# Shaping a minibinder against a Pleurocapsales peptidase domain protein

The target is a peptidase domain protein from Pleurocapsales, and the sequence shown may be one domain of it.

Target sequence: MKKFSNLVSAISLTLFILVNSANSVAAKPIGNGLKFDTNTQTIQGQSGGSIDSKGCGFIASSPNYVIDLPQRLDYMRLSVQATGGQPTLLVVGPQSGDTLCALGDEVSGFKPEISGVWEPGQYQIFIGDRTGANYQFTLNISTK

The site consists mainly of two β-strands and their neighbouring loops, with hydrophobic side chains bordered by acidic ones. The binder is a 64-residue miniprotein.

Starting binder: MEPRYRVEQFFDSETGEYLGSVLYRPEAPPIVGIYRPSGELVEEAERNLSHAEARAILREAARR

In silico complex, binder last:
């Protein structure tokens, strides 16, 4: 006669984790990409967040805007003005490990700006705050 | 838009390490200088460098 007290353990093996797909497209709120013939664009939103960017202030868990560049731009300027706080401008891309930061301080008039020559690709834009506060921001994008 | 000098800071996103900065003059580009985290000048440039090219210069400088 066999001891059956442990035969019911067959139910515990259903640990089938449906993984993957979590590494699909990460930046979902994609604004319409900046087009070559567009001179300026203005985006509004809220600065800051709870994620410590380790050098570019506190940001949200997802980008505030995404720029998709189909080809090299010889000039593009991103600038931020917020209703308060100490805004930061963090650009990630076109490679996932490439980050670039501008801090708003008194010398810059608390208007962080990144400009210059941009390679093609997708860029994630975060409008942070050095203390993590949240304020309304205006992001201006200009190619002139 | 009022012209002013601008500083852009480059980081390694994997480690969070500060790689250095680039200073731009107030007029239209180019870059004025590329600096280590210490503030030491690595290169003066008056050519159109992309952010990727500037980052590469900073990474190379960090390996000296």
């Amino acid at each position: 006669m066999k001891k059956f007290s442990n035969l019911v353990s067959a139910i515990s093996l259903t640990l089938f984790i449906l993984v993957n797909s979590a590494n699909s497209v990460a930046a979902k709120p994609i604004g319409n990409g900046l087009k070559f013939d567009t001179n300026t664009q203005t985006i509004q939103g809220q600065s800051g967040g709870s994620i410590d960017s380790k050098g570019c202030g506190f940001i949200a868990s997802s980008p505030n805007y995404v720029i998709d560049l189909p080809q090299r731009l010889d000039y593009m300027r991103l600038s931020v003005q917020a209703t308060g706080g100490q805004p930061t401008l963090l650009v990630v891309g076109p490679q996932s490990g490439d980050t670039l930061c501008a801090l708003g301080d008194e010398v810059s008039g608390f208007k962080p700006e990144i400009s210059g020559v941009w390679e093609p690709g997708q860029y994630q834009i975060f409008i942070g705050d050095r203390t993590g506060a949240n304020y309304q921001f205006t992001l201006n994008i200009s190619t002139k | 838009m009022e012209p002013r000098y601008r500083v852009e800071q480059f980081f390694d996103s994997e480690t969070g390490e500060y790689l250095g900065s680039v200073l731009y003059r107030p007029e239209a580009p180019p870059i004025v200088g590329i600096y280590r985290p210490s503030g030491e000048l690595v290169e003066e440039a008056e050519r159109n460098l992309s952010h990727a090219e500037a980052r590469a210069i900073l990474r190379e400088a960090a390996r000296r």

The binder's first strand pairs with the target along Gly97 to Cys101, while its helix lies near target Asp98, Leu100 and Trp118. All structures and outcomes here are computed, not measured, so real binding may differ. Each candidate is made from, and compared with, the reference: the best design up to that point.

## 1. H51L

With H51L, predicted affinity falls. In the reference, His51 of the binder's helix rests against target Leu100 and Trp118 and hydrogen-bonds to the backbone of Ser115 and Val117. Leucine is hydrophobic enough for this patch, but its side chain cannot form hydrogen bonds. The candidate has no reliable modelled pose, so a need for histidine's flat, polar ring is only an inference.

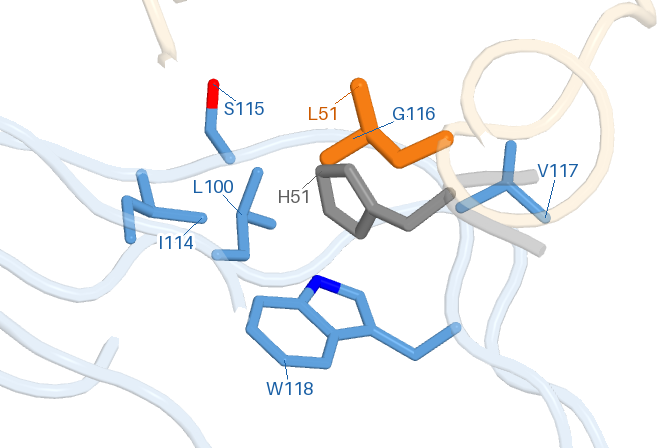
H51L overlaid on the reference pose, with the old side chain gray, the new one orange and target residues, including Leu100, Val117 and Trp118, blue. Only one of the repeated predictions is pictured each time, with dashes for its possible hydrogen bonds; the text follows the consensus of the predictions, so the two can differ.

## 2. E8Q/Q9R/F11A

E8Q/Q9R/F11A, all in the binder's first strand, lowers predicted affinity. Beforehand, binder Glu8 contacts target Ile114 and Ser115, Gln9 pairs backbone to backbone with target Cys101, and Phe11 covers target Gly55 and Cys101 while its backbone bonds to Thr99. The new complex cannot be placed with confidence. Removing the phenyl ring plausibly costs packing, but any of the substitutions could contribute.

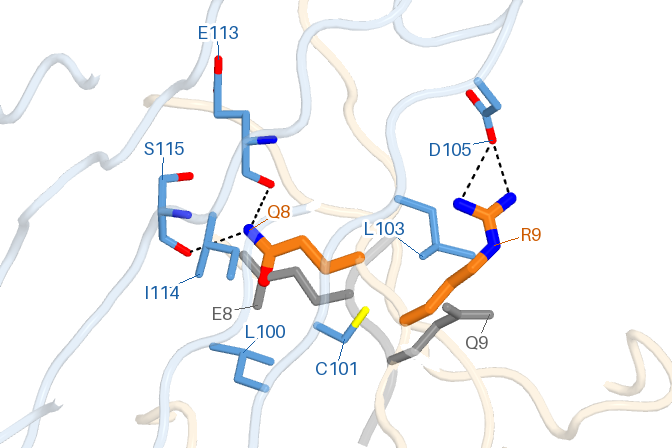
E8Q and Q9R near target Leu100, Cys101, Ile114 and Ser115.

## 3. R55E

Predicted affinity falls with R55E. Arg55, on the binder's helix, forms a salt bridge with target Asp98 and a hydrogen bond to the backbone of target Thr99. No dependable pose emerges for the glutamate version. The likely problem is charge reversal, which puts one carboxylate beside another.

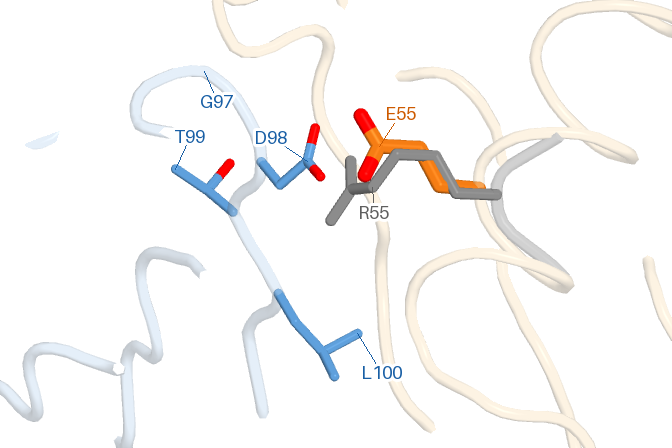
R55E overlaid on the reference pose, beside target Asp98 and Thr99.

## 4. S50T

S50T brings a fall in predicted affinity. Binder Ser50, in the loop just before the helix, lies against target Val117 and Glu119 and hydrogen-bonds to the latter. Threonine keeps the hydroxyl but adds a methyl group, which may crowd this junction or turn the hydroxyl away. The pose is too uncertain to tell.

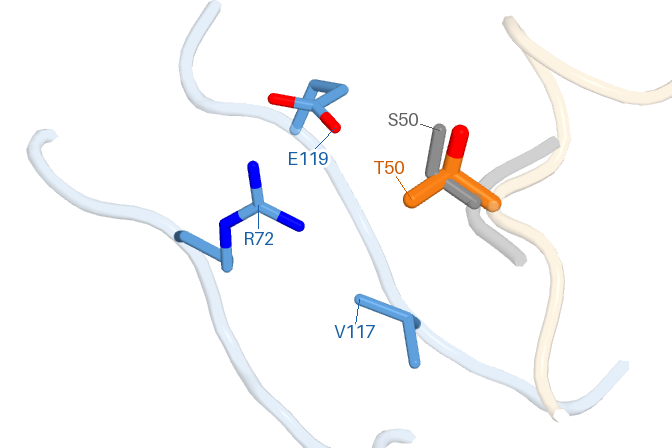
S50T with target Arg72, Val117 and Glu119.

## 5. E8A

Predicted affinity rises with E8A, and this candidate becomes the reference. Glu8, in the binder's first strand, lies against target Ile114 and hydrogen-bonds to the Ser115 backbone, whereas alanine touches target Leu100. Elsewhere, binder Tyr24 gains contact with target Ile114 and Ser115, and binder Pro30 with target Tyr75, while binder Arg6 loses its hydrogen bond to Ser115.

A small nonpolar side chain probably suits the space near Leu100 and Ile114 because it avoids stripping water from a charged group. That saving could outweigh the lost hydrogen bonds.

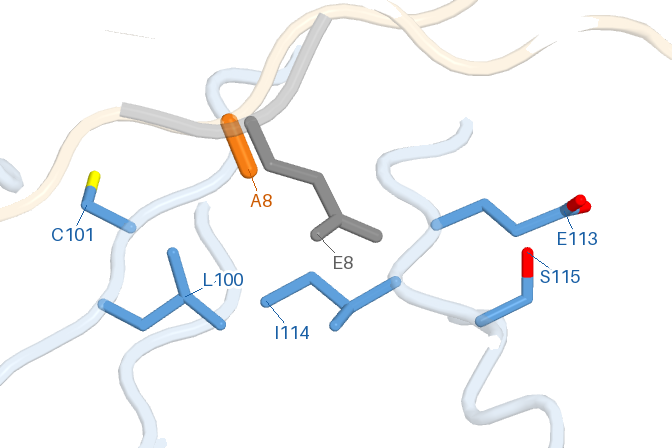
E8A among target Leu100, Ile114 and Ser115.

## 6. Q9E/F10Y/P29R

Q9E/F10Y/P29R makes predicted affinity fall sharply. In the reference, binder Gln9 pairs with the backbone of target Cys101, binder Phe10 leans on target Leu100, and Pro29, in a binder loop, has no lasting target contact. The candidate adds charges and a ring hydroxyl together, and it yields no trustworthy pose from which to separate their effects.

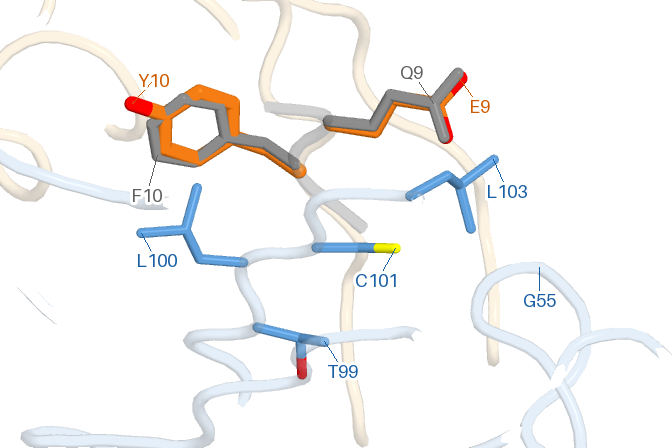
Q9E and F10Y near target Thr99, Leu100 and Cys101.

## 7. F10Y/P29R/G33A

For F10Y/P29R/G33A, predicted affinity falls. Of these binder positions, only Phe10 steadily touches the target in the reference, at Leu100; Pro29 and the third-strand Gly33 do not. This casts suspicion on the tyrosine, although the candidate's placement is uncertain and a new methyl group at position 33 could also disturb the binder's fold.

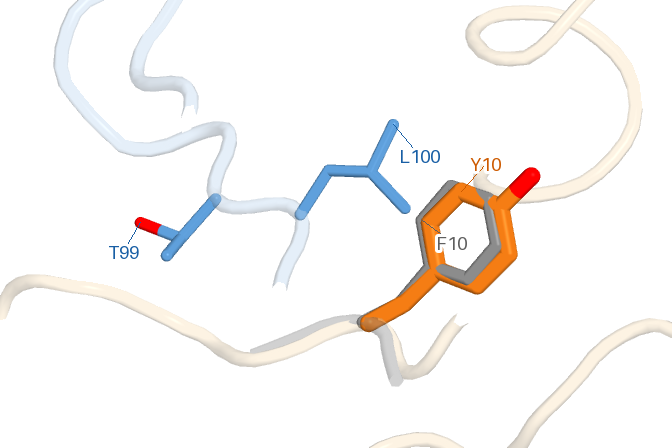
The F10Y substitution of this candidate, with target Thr99 and Leu100.

## 8. F10Y

On its own, F10Y lowers predicted affinity. The only difference is a hydroxyl on the binder ring that meets target Leu100, yet the complex is no longer modelled with confidence. A polar tip seems poorly suited to this hydrophobic setting, and it may account for part of the losses in candidates 6 and 7.

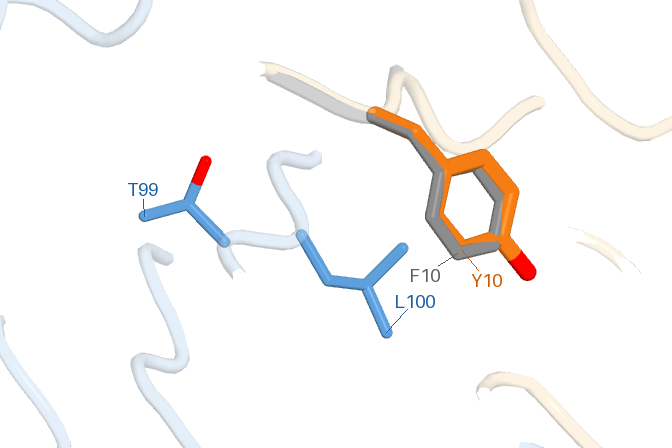
F10Y beside target Thr99 and Leu100.

## 9. Q9E

Q9E leaves predicted affinity about level and is not carried forward. Binder Glu9 makes the same main-chain hydrogen bond with target Cys101 as glutamine does. Strand pairing uses backbone atoms, which probably explains why the new charge is tolerated.

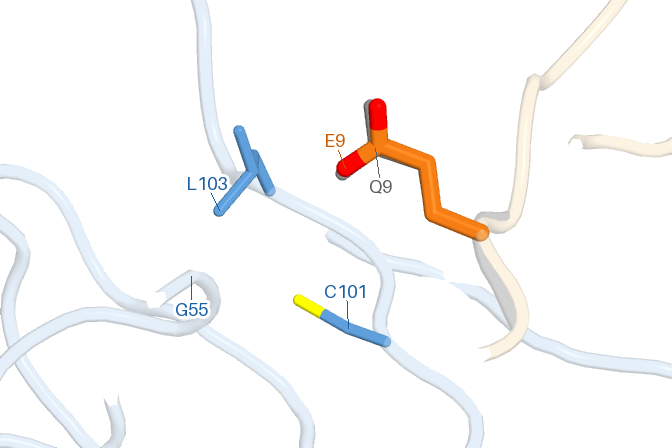
Q9E with target Gly55, Cys101 and Leu103.

## 10. Y5I

Predicted affinity drops with Y5I. Neither residue holds a target contact from this binder loop position, just ahead of the first strand. Around it, binder Arg6 loses packing against target Glu113, and binder Pro30 leaves target Tyr75 and Ser115. Meanwhile, binder Tyr24 and Pro26 pick up contacts with Glu113, and Pro26 also with Tyr75. The effect appears indirect, and this mixed exchange does not clearly explain it.

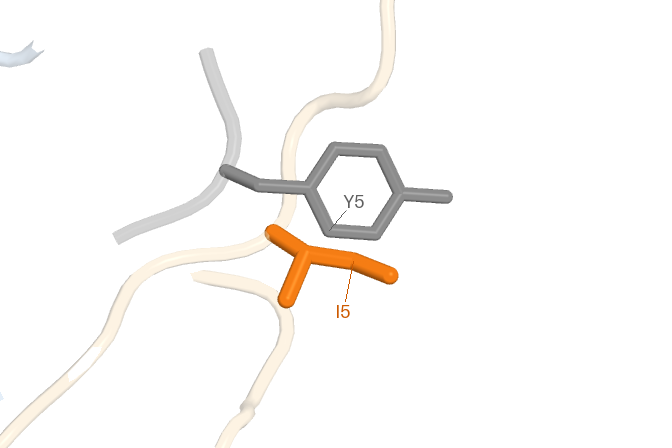
Y5I, with no target residue near enough to draw.

## 11. V7T/V22A/P29R

V7T/V22A/P29R raises predicted affinity, and all three substitutions enter the reference. Binder Thr7, like the valine before it, only grazes target Cys101 and Ala102. Position 22 in the binder's second strand and position 29 in its loop have no persistent target contact before or after.

Target Ile114 now meets binder Ala8 in place of Tyr24. The binder's sheet may sit a little differently, but the contacts offer no firm explanation, and no single substitution can take the credit.

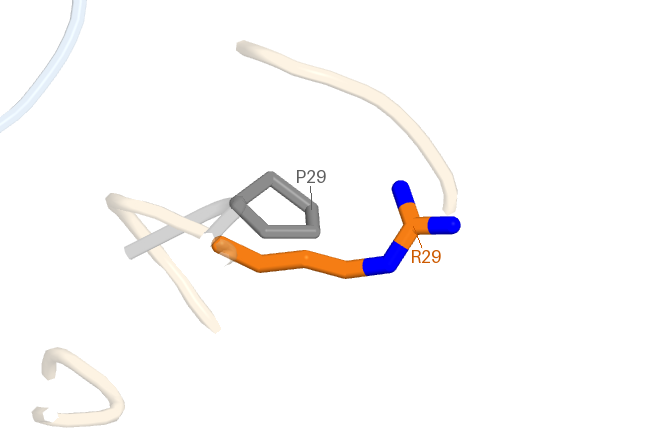
P29R, with the previous binder overlaid on the new pose and no target residue within drawing range.

## 12. F10Y

In the updated reference, F10Y causes a large fall in predicted affinity. Binder Tyr10 still lies against target Leu100. However, binder Arg6 loses its packing with target Ser108 and Glu113 and its hydrogen bond to the Lys111 backbone, while binder Tyr24 gains contacts with target Glu113 and Ile114. Accommodating the hydroxyl may shift the strand enough to loosen its other end. Phenylalanine is favored in both backgrounds.

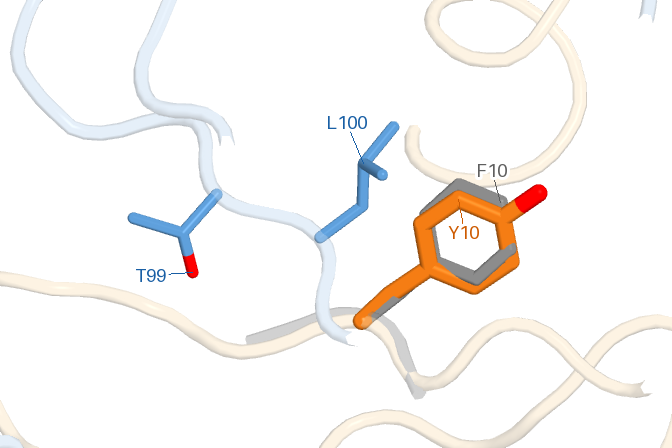
F10Y next to target Thr99 and Leu100.

## 13. S13A/Y24F/R59N

With S13A/Y24F/R59N, predicted affinity falls. Ala13, in a binder loop, keeps the main-chain pairing with target Gly97 and packs against it, but lacks serine's side-chain hydrogen bond. Phe24, in the binder's second strand, touches target Glu113 and Ile114 as well as the Ser115 that tyrosine reaches. On the helix, Asn59 gives up arginine's salt bridge to target Asp98 and finds no steady replacement.

The lost polar interactions may outweigh the added packing, though the substitutions are not tested separately.

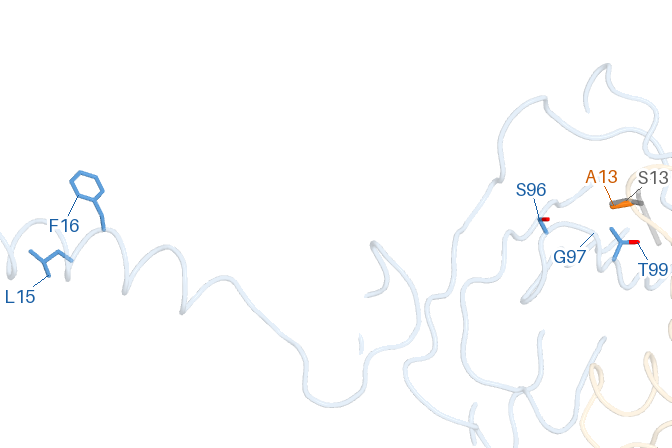
S13A near target Ser96, Gly97 and Thr99.

## 14. P30K

Predicted affinity is essentially unchanged by P30K, so the reference keeps proline. Binder Pro30 rests on target Gly116, which lysine only brushes. This loop contact seems to contribute little.

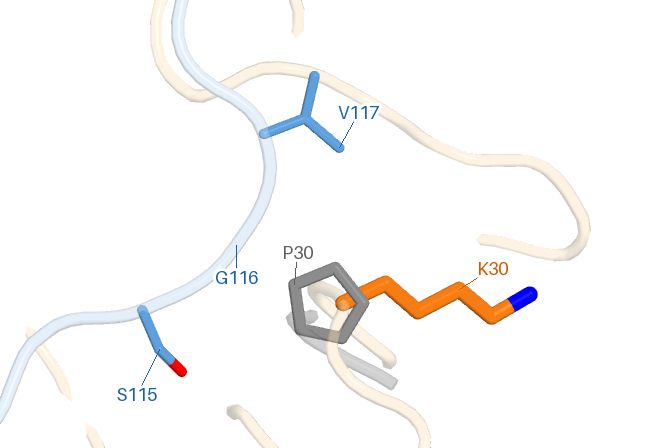
P30K alongside target Ser115, Gly116 and Val117.

## 15. T7Q

T7Q lowers predicted affinity. Both residues make only glancing contact with target Cys101 and Ala102, and the losses appear elsewhere on the strand: binder Arg6 lets go of target Ser108 and Lys111, and binder Phe11 of target Gly55. Threonine and the original valine are both β-branched, a shape that favors strands, so glutamine may support this segment less well.

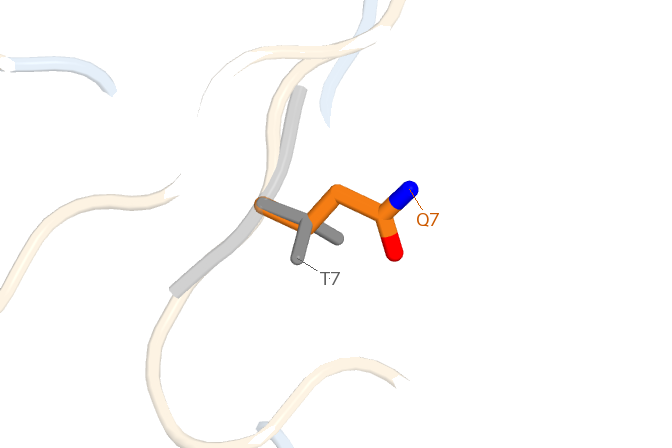
T7Q, with no target residue close enough to show.

## 16. A45P

With A45P, predicted affinity rises, and the substitution joins the reference. Neither alanine nor proline steadily touches the target from this binder loop. Elsewhere, binder Arg6 loses its bond to the target Lys111 backbone, Ala8 its contact with target Ile114, and Tyr24 its contact with target Ser115. These changes do not explain the gain. Proline restricts backbone motion and might help hold the binder in a suitable shape.

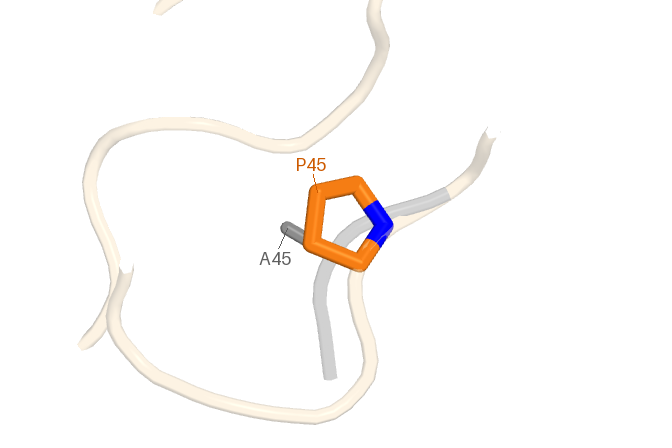
A45P, with no target residue in drawing range.

## 17. H51Y

Predicted affinity falls steeply with H51Y. Binder Tyr51 retains histidine's contacts with target Leu100, Trp118 and the Val117 backbone, and it adds packing against Ile114, Ser115 and Gly116 and a hydrogen bond to the Ser115 backbone. Binder Tyr24 and Pro26 also gain contacts, but packing is lost between binder Arg6 and target Glu113, and between binder Glu14 and target Gly97.

More contacts need not mean a better fit, and the larger ring may push the interface out of alignment. Since leucine also fares worse, histidine's combination of size and polarity seems to matter.

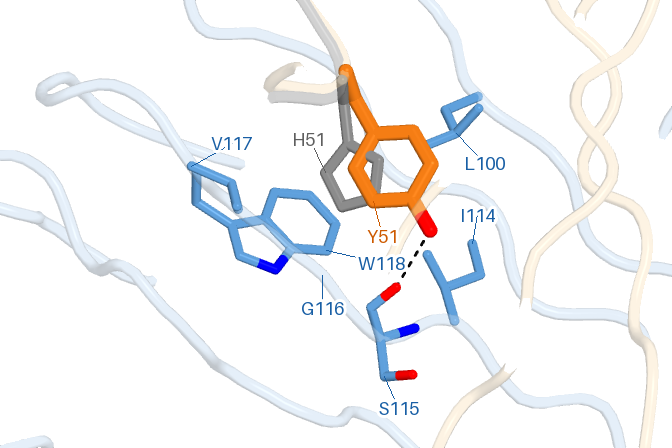
H51Y among target Leu100, Ser115, Val117 and Trp118.

## The resulting design

Candidate 16 is the best overall. It carries V7T/E8A/V22A/P29R/A45P, and its predicted affinity is far above that of the starting binder, with a confidently modelled interface.

Final binder: MEPRYRTAQFFDSETGEYLGSALYRPEARPIVGIYRPSGELVEEPERNLSHAEARAILREAARR

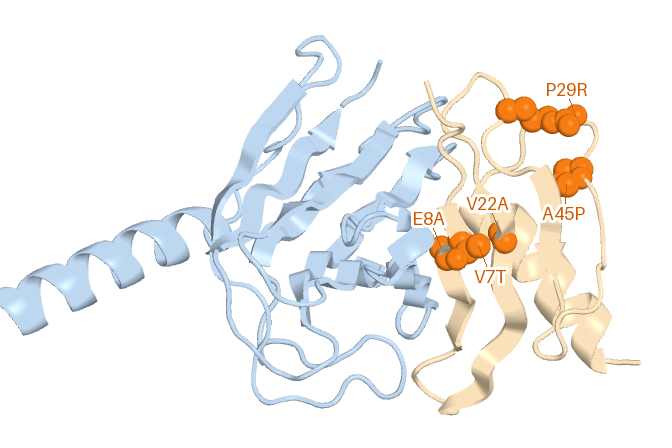
The whole final complex, with the target pale blue, the binder pale orange and the side chains that differ from the start as orange spheres.

## What this target wants

The predictions favor a binder whose residues 9, 11 and 13 pair through their backbones with target Cys101, Thr99 and Gly97. Around target Leu100, they favor a small nonpolar residue at binder position 8, phenylalanine at 10 and histidine at 51, with Phe11 covering target Gly55 and Cys101 nearby.

The acidic border is met by complementary binder side chains: Arg55 and Arg59 at target Asp98, Arg6 at Glu113, and the small hydroxyl-bearing Ser50 at Glu119. Of those arginines, only Arg55 is tested alone. Away from the main contacts, the predictions favor Tyr5, Pro45 and the combination of Thr7, Ala22 and Arg29, and they tolerate Glu9 or Lys30.

The changes they disfavor in the binder are tyrosine at 10, leucine or tyrosine at 51, threonine at 50, glutamine at 7, isoleucine at 5, and a negative charge at 55 facing target Asp98.